Mutating a minibinder against a MerR family regulator

The target is a MerR family transcriptional regulator from Actinomycetes.

Target sequence: MAWSTSQLAELAGTTLKTVRHYHEIGLLEEPERAANGYKRYGVKHLVRLLRIRRLVDLGVPLSDIPAVGAGDERAERILRALDAELAASIERQQRMRRELAEILDNRASIDLPVDVKTLAEDLPEGQRSLLVAYSSILSPAAMSAIQEQLSAPPSDVAAQFEALPADAPEDVRRQLAQRLAPVVRQQQQDHPVLRDLEASSRWGGAIAQSVVVQALVEFYNEAHLDVLRRVHALLAEDDAGECRR

Starting binder sequence: SLFKKIWEAMDVIFDNAPSSSFIREVIKFIKSFKDGDLMIKFIFEYANGAKEAKGNPEKIRELLEKLKKKYGQ

Predicted structure:
Amino acid sequence: MAWSTSQLAELAGTTLKTVRHYHEIGLLEEPERAANGYKRYGVKHLVRLLRIRRLVDLGVPLSDIPAVGAGDERAERILRALDAELAASIERQQRMRRELAEILDNRASIDLPVDVKTLAEDLPEGQRSLLVAYSSILSPAAMSAIQEQLSAPPSDVAAQFEALPADAPEDVRRQLAQRLAPVVRQQQQDHPVLRDLEASSRWGGAIAQSVVVQALVEFYNEAHLDVLRRVHALLAEDDAGECRR
Amino acid sequence: SLFKKIWEAMDVIFDNAPSSSFIREVIKFIKSFKDGDLMIKFIFEYANGAKEAKGNPEKIRELLEKLKKKYGQ
Repeated sequence: MAWSTSQLAELAGTTLKTVRHYHEIGLLEEPERAANGYKRYGVKHLVRLLRIRRLVDLGVPLSDIPAVGAGDERAERILRALDAELAASIERQQRMRRELAEILDNRASIDLPVDVKTLAEDLPEGQRSLLVAYSSILSPAAMSAIQEQLSAPPSDVAAQFEALPADAPEDVRRQLAQRLAPVVRQQQQDHPVLRDLEASSRWGGAIAQSVVVQALVEFYNEAHLDVLRRVHALLAEDDAGECRR
Repeated sequence: SLFKKIWEAMDVIFDNAPSSSFIREVIKFIKSFKDGDLMIKFIFEYANGAKEAKGNPEKIRELLEKLKKKYGQ
């Protein structure tokens, strides 16, 4: 029994273009030709084509089909690698579904994981934005320390800092820095990881510092930045003076 | 560390500003950067120039205008 190329493609549930492509890349052997020059396909070509189609449907690359067709140890390695790749893809998709379910149950936000969302609900926009930036760059230990601090009731000084207007008088900014410095010092004593955030970064110190600086500049006003630089100077003086006691 | 150096630079910037409105102008320009690495380069370059100006208001204004043109924000 002999078929034309068109009949072969119809029997295999594929296209003429696909059959021609398989000839071009050597996956399907050329048939004998009739006296009129037309191609004569047989059952051997049909079985080969159906096997190729089945492997393609499983996701086997065309370049691997000759090796898989041999049915040897190399074929087994190729099929096991494909199975492992599919398993990894399924796991990734199942993780994504679990995260979406948490968002849909309102246990997490798009911007923040569930363990931070509740703590962030009442924060000013600047502090929320800093927390989002931190969650992407800091170690779990550093994030846990920040979460513990946010779980505590805010001090009056911290609330005054967050409410500080851009045009706050210099004496107000100076006095606030003097009151805030011991609070920050206590936080660093309670959570040493906060003393050196660059050491706690997942991407290295230079990247972490750049992100933190950009976030501070983006989300705080000039009065906030003046207070923070004064606090930093006060803490540096205390470190230099520790031996005097 | 880069963080310590940035706060030292900010200290210089604040201490050498001739007025509150000048600081506001500097901070507004810093906030205009879209590239964080360029922003940080500006902060250090401005702070170094401001230190050398020793609080001279005309030199500080000239420095800011020069760097605004250089960084083209």

Every structure and outcome here reflects a computed view of the interface, not a laboratory measurement.

1. Problem: What does W7L do in the binder's first helix? Solution: It is predicted to be harmful, so the starting design remains the parent, the design that receives the next mutation. Trp7 lies against the target's Leu228, Arg229 and His232, whereas the leucine variant cannot be placed reliably. Leucine is also hydrophobic, but it probably cannot cover the surface that the broad indole ring spans.

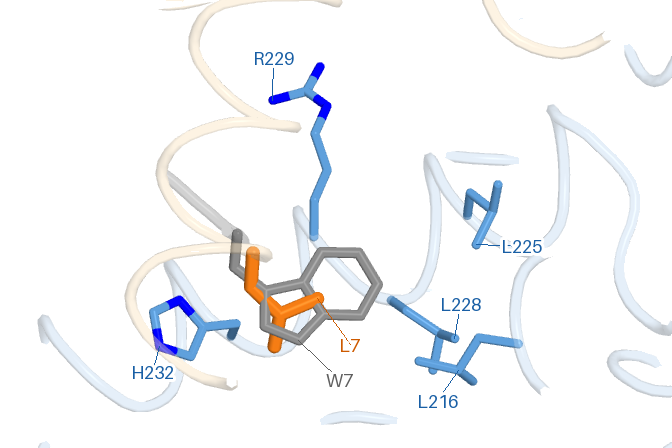
W7L, with the old side chain in gray, the new one in orange, and target residues including Leu228, Arg229 and His232 in blue. Each close-up shows one of several predicted models, with close polar atoms joined by dashes; the text goes by what most predictions agree on, which may be fewer bonds.

2. Problem: How does I30K, in the second helix, compare with the parent? Solution: It scores below the parent and is dropped. Ile30 touches the target's Val217, and with lysine there is no dependable bound arrangement. A likely reason is that a charged group gives up water near the valine and gets no polar partner in return.

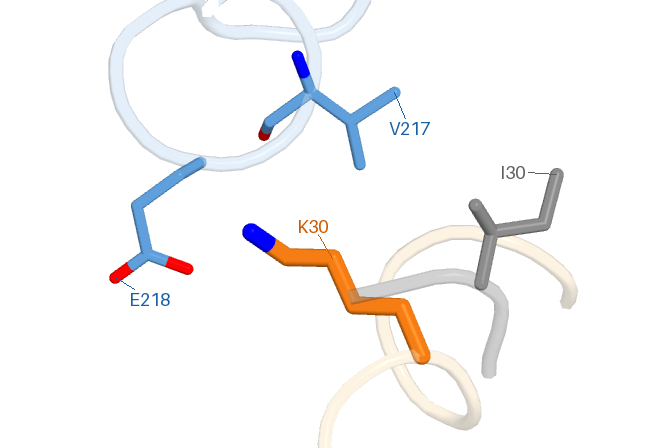
I30K laid onto the parent's pose, beside target residues Val217 and Glu218.

3. Problem: What follows from F14K in the first helix? Solution: The mutation is expected to reduce affinity and is not kept. Phe14 rests against the target's Leu225, Asp226 and Arg229, while the lysine variant's position is uncertain. Although lysine could in principle pair with Asp226, the site seems to prefer a ring that covers Leu225 and the hydrocarbon parts of its charged neighbors.

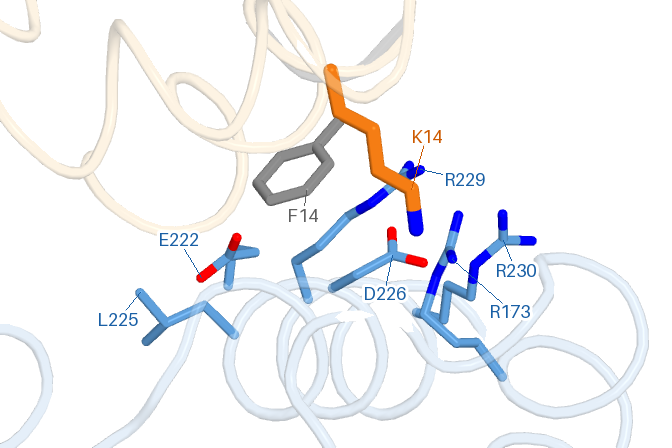
F14K overlaid on the parent's pose, with target residues including Leu225, Asp226 and Arg229.

4. Problem: What happens with W7A, which leaves a methyl group at position 7? Solution: This variant scores below the parent, and Trp7 stays. The prediction no longer settles on a binding mode. Alanine is presumably too short to replace the ring's contacts with the target's Leu228, Arg229 and His232, and together with the leucine result this suggests a need for a large, flat side chain.

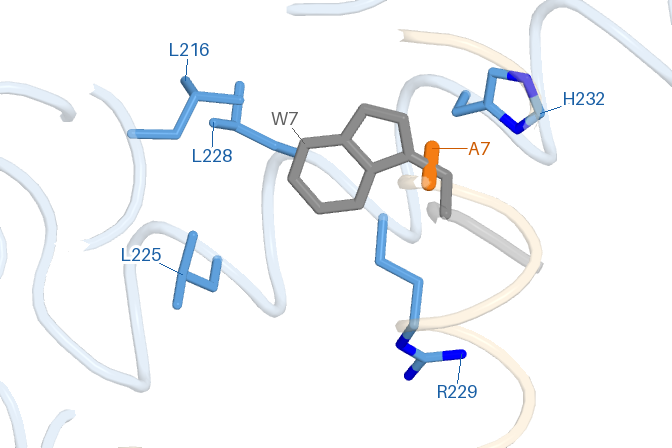
W7A among target residues Leu216, Leu225, Leu228, Arg229 and His232.

5. Problem: How does the binder respond to D11P in its first helix? Solution: Proline is predicted to be harmful, leaving the parent unchanged. Asp11 leans on the target's Arg229 and forms a salt bridge with it, but the variant has no trustworthy placement. Proline removes both the charge and a backbone hydrogen bond donor that the helix uses, and this trial alone cannot separate the two effects.

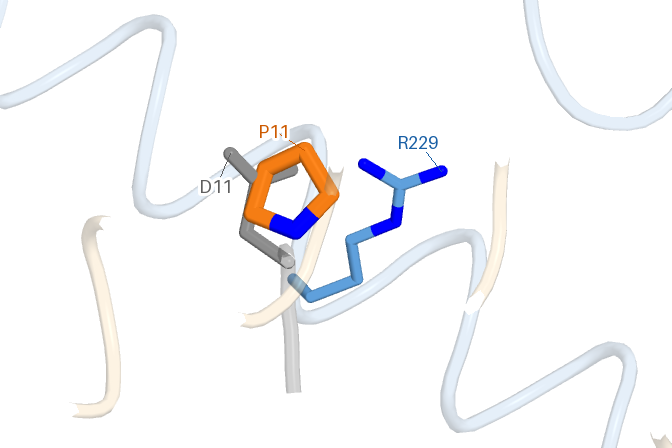
D11P superimposed on the parent's pose, next to the target's Arg229.

6. Problem: What is the effect of F3I, near the start of the first helix? Solution: It scores far above the parent and takes its place. Like Phe3, Ile3 touches the target's Gln209 and Val212 and makes a backbone hydrogen bond to Gln209. The gains lie elsewhere, as binder Ser1 meets target Glu198 and binder Trp7 reaches target Leu216. The smaller, branched side chain may let the whole helix sit more snugly.

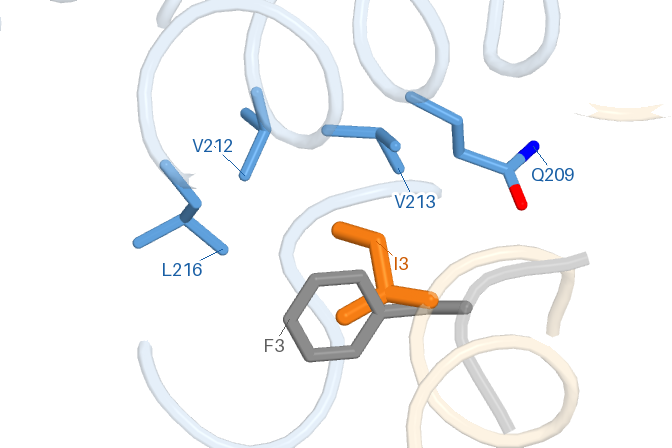
F3I with target residues Gln209, Val212, Val213 and Leu216.

7. Problem: Next door, how does L2M fare? Solution: It is expected to reduce affinity, so Leu2 is retained. Both side chains touch the target's Gln209, but of Leu2's backbone hydrogen bonds to Glu198 and Gln209, Met2 keeps only the former. The binder's Trp7 and Met10 also lose target Leu225, and its Ser1 loses Glu198, although its Arg24 gains contact with target Glu222. The longer, more flexible methionine may shift how the first helix is seated.

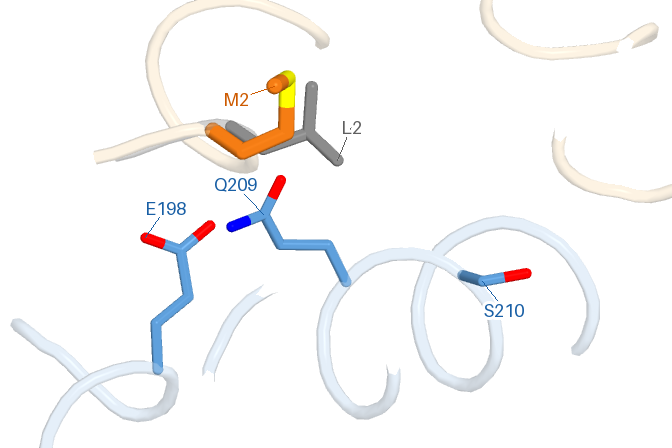
L2M beside target residues Glu198, Gln209 and Ser210.

8. Problem: What does S20Q do in the second helix? Solution: It is predicted to be helpful and joins F3I in the parent. Ser20 has no consistent partner on the target, whereas Gln20 forms a hydrogen bond with Arg173, plausibly because its amide reaches farther than serine's hydroxyl. Meanwhile, the binder's Ile3 moves its contact and backbone hydrogen bond from target Gln209 to Glu198.

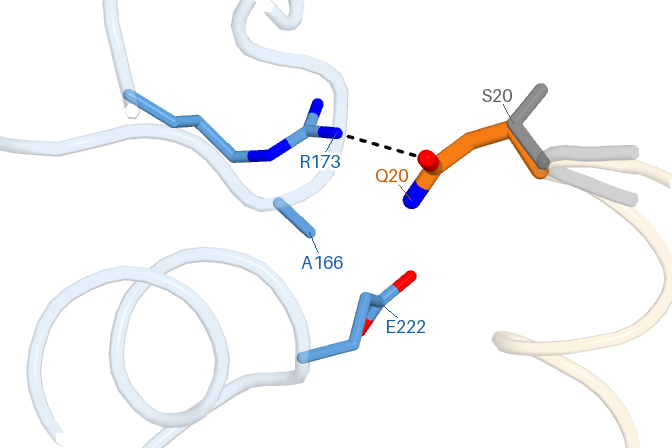
S20Q with target residues Ala166, Arg173 and Glu222.

9. Problem: What comes of placing the same amide in the first helix with F14Q? Solution: The variant scores far below the parent and is discarded. Phe14's fit against the target's Leu225, Asp226 and Arg229 gives way to an unresolved complex. Because glutamine is neutral, charge alone is unlikely to explain the earlier lysine result, and the missing ring is the common factor.

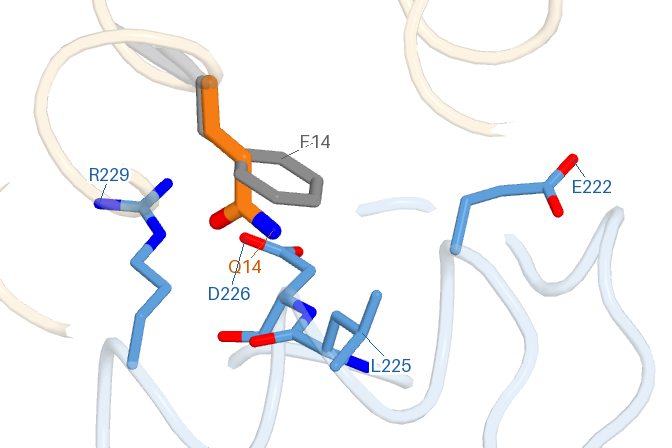
F14Q laid onto the parent's pose, near target residues Glu222, Leu225, Asp226 and Arg229.

10. Problem: And what about F14M, with its nonpolar side chain? Solution: It is predicted to be very harmful, and Phe14 stays. No reliable arrangement replaces the ring's contacts with target Leu225, Asp226 and Arg229. Lysine, glutamine and methionine differ in polarity but are all flexible chains, so this site appears to need a rigid aromatic face.

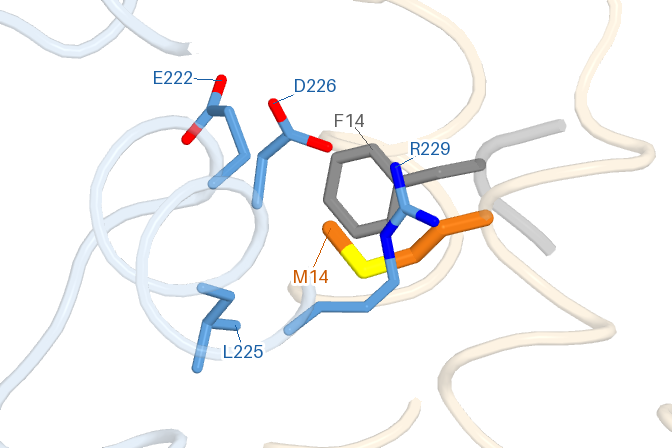
F14M with target residues Glu222, Leu225, Asp226 and Arg229.

11. Problem: In the third helix, how does D37I turn out? Solution: It is expected to reduce affinity sharply and is left behind. Aspartate and isoleucine alike only graze the target's Ser210, so the contacts do not explain the result. Aspartate often stabilizes the beginning of a helix, which makes a role in the binder's own fold one possibility.

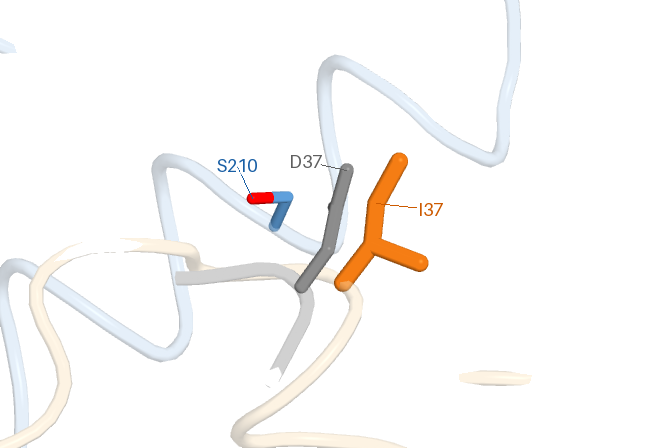
D37I near the target's Ser210.

12. Problem: What changes with I6F in the first helix? Solution: The mutation is expected to enhance affinity and is carried forward with F3I/S20Q. Ile6 touches only the target's Val213, while Phe6 extends across Val213, Leu216 and Val217. Fuller coverage of this hydrophobic patch probably accounts for the gain. Around it, binder Leu2 picks up target Ser210, binder Met39 loses Val213, and binder Ile3 returns to target Gln209, giving up its backbone hydrogen bond to Glu198.

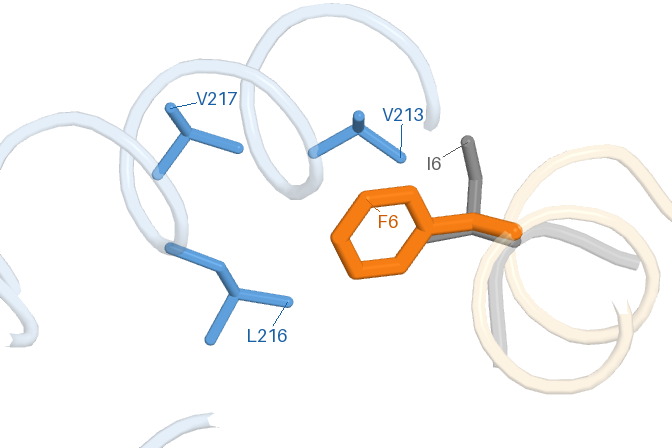
I6F against target residues Val213, Leu216 and Val217.

13. Problem: Where does D11S stand relative to the parent? Solution: It scores about level, and the parent keeps Asp11. Ser11 gives up the salt bridge and scarcely reaches the target's Arg229. That charge pair therefore seems dispensable, which suggests that proline's earlier penalty comes from disturbing the helix.

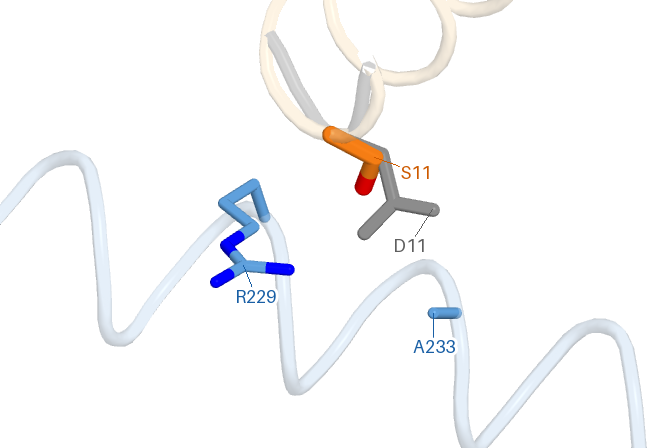
D11S with target residues Arg229 and Ala233.

14. Problem: What does I40Q do in the third helix? Solution: It is predicted to be harmless but brings no gain, so Ile40 remains. Isoleucine sits against the target's Ser210 and Val213. Glutamine keeps the Val213 contact and forms a hydrogen bond with Ser210, while binder Trp7 adds one to target His232. These polar bonds may just repay the cost of taking the amide out of water.

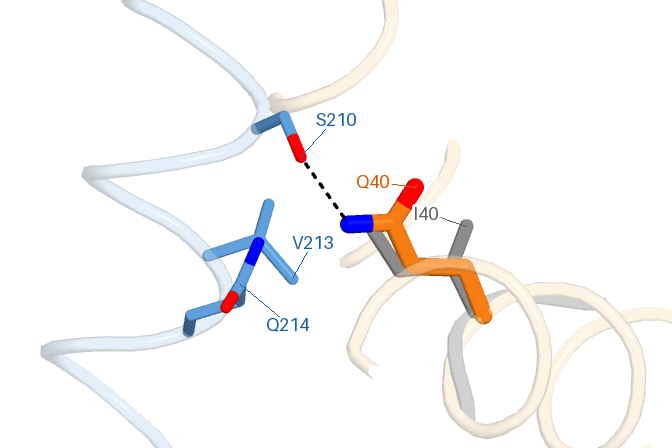
I40Q beside target residues Ser210, Val213 and Gln214.

15. Problem: At the binder's amino terminus, what is the effect of S1G? Solution: Predicted affinity is essentially unchanged, and the parent stands. Serine and glycine both merely brush the target's Glu198 and Gln209, so the side chain at this loop position probably contributes little.

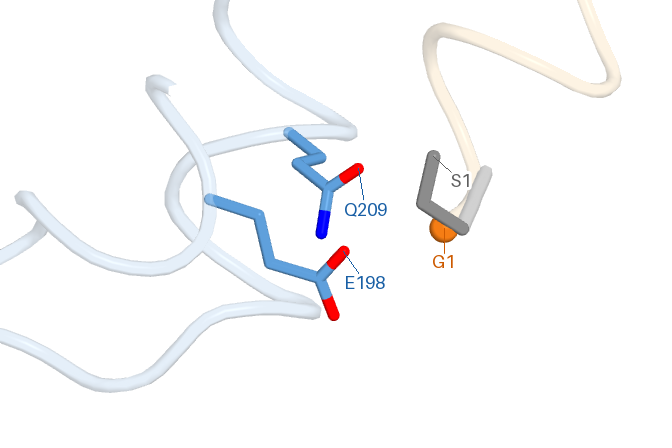
S1G near target residues Glu198 and Gln209.

The best design overall carries F3I/I6F/S20Q. It scores far above the start, and its interface is predicted with confidence.

Final binder sequence: SLIKKFWEAMDVIFDNAPSQSFIREVIKFIKSFKDGDLMIKFIFEYANGAKEAKGNPEKIRELLEKLKKKYGQ

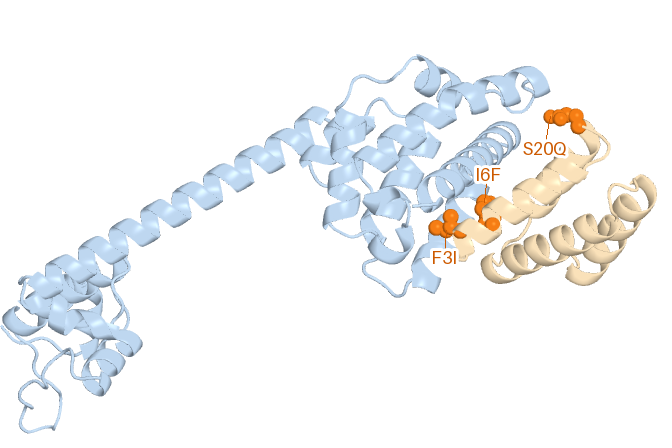
The final complex, with the target in pale blue, the binder in pale orange, and the side chains changed by F3I/I6F/S20Q as orange spheres.

Against this target, the predictions favor a first helix with hydrophobic side chains sized to their sites. The binder's Trp7 spans target Leu216, Leu225, Leu228, Arg229 and His232, and its Phe14 covers Leu225, Asp226 and Arg229. Every nonaromatic replacement tried at these two positions scores lower. Position 6 also favors a ring, over target Val213, Leu216 and Val217. Bulk is not preferred everywhere, however: near target Gln209, position 3 does far better with isoleucine than phenylalanine, and position 2 better with leucine than methionine.

On the binder's other helices, the predictions favor nonpolar Ile30 against target Val217, and Asp37 despite its minimal contact. They also favor glutamine at position 20, although its hydrogen bond to target Arg173 is not among the final design's steady contacts. There is room for glycine at binder position 1, serine at 11 and glutamine at 40. The changes they argue against are removing the rings at 7 or 14, placing lysine at 30 or isoleucine at 37, and putting proline into the first helix at 11.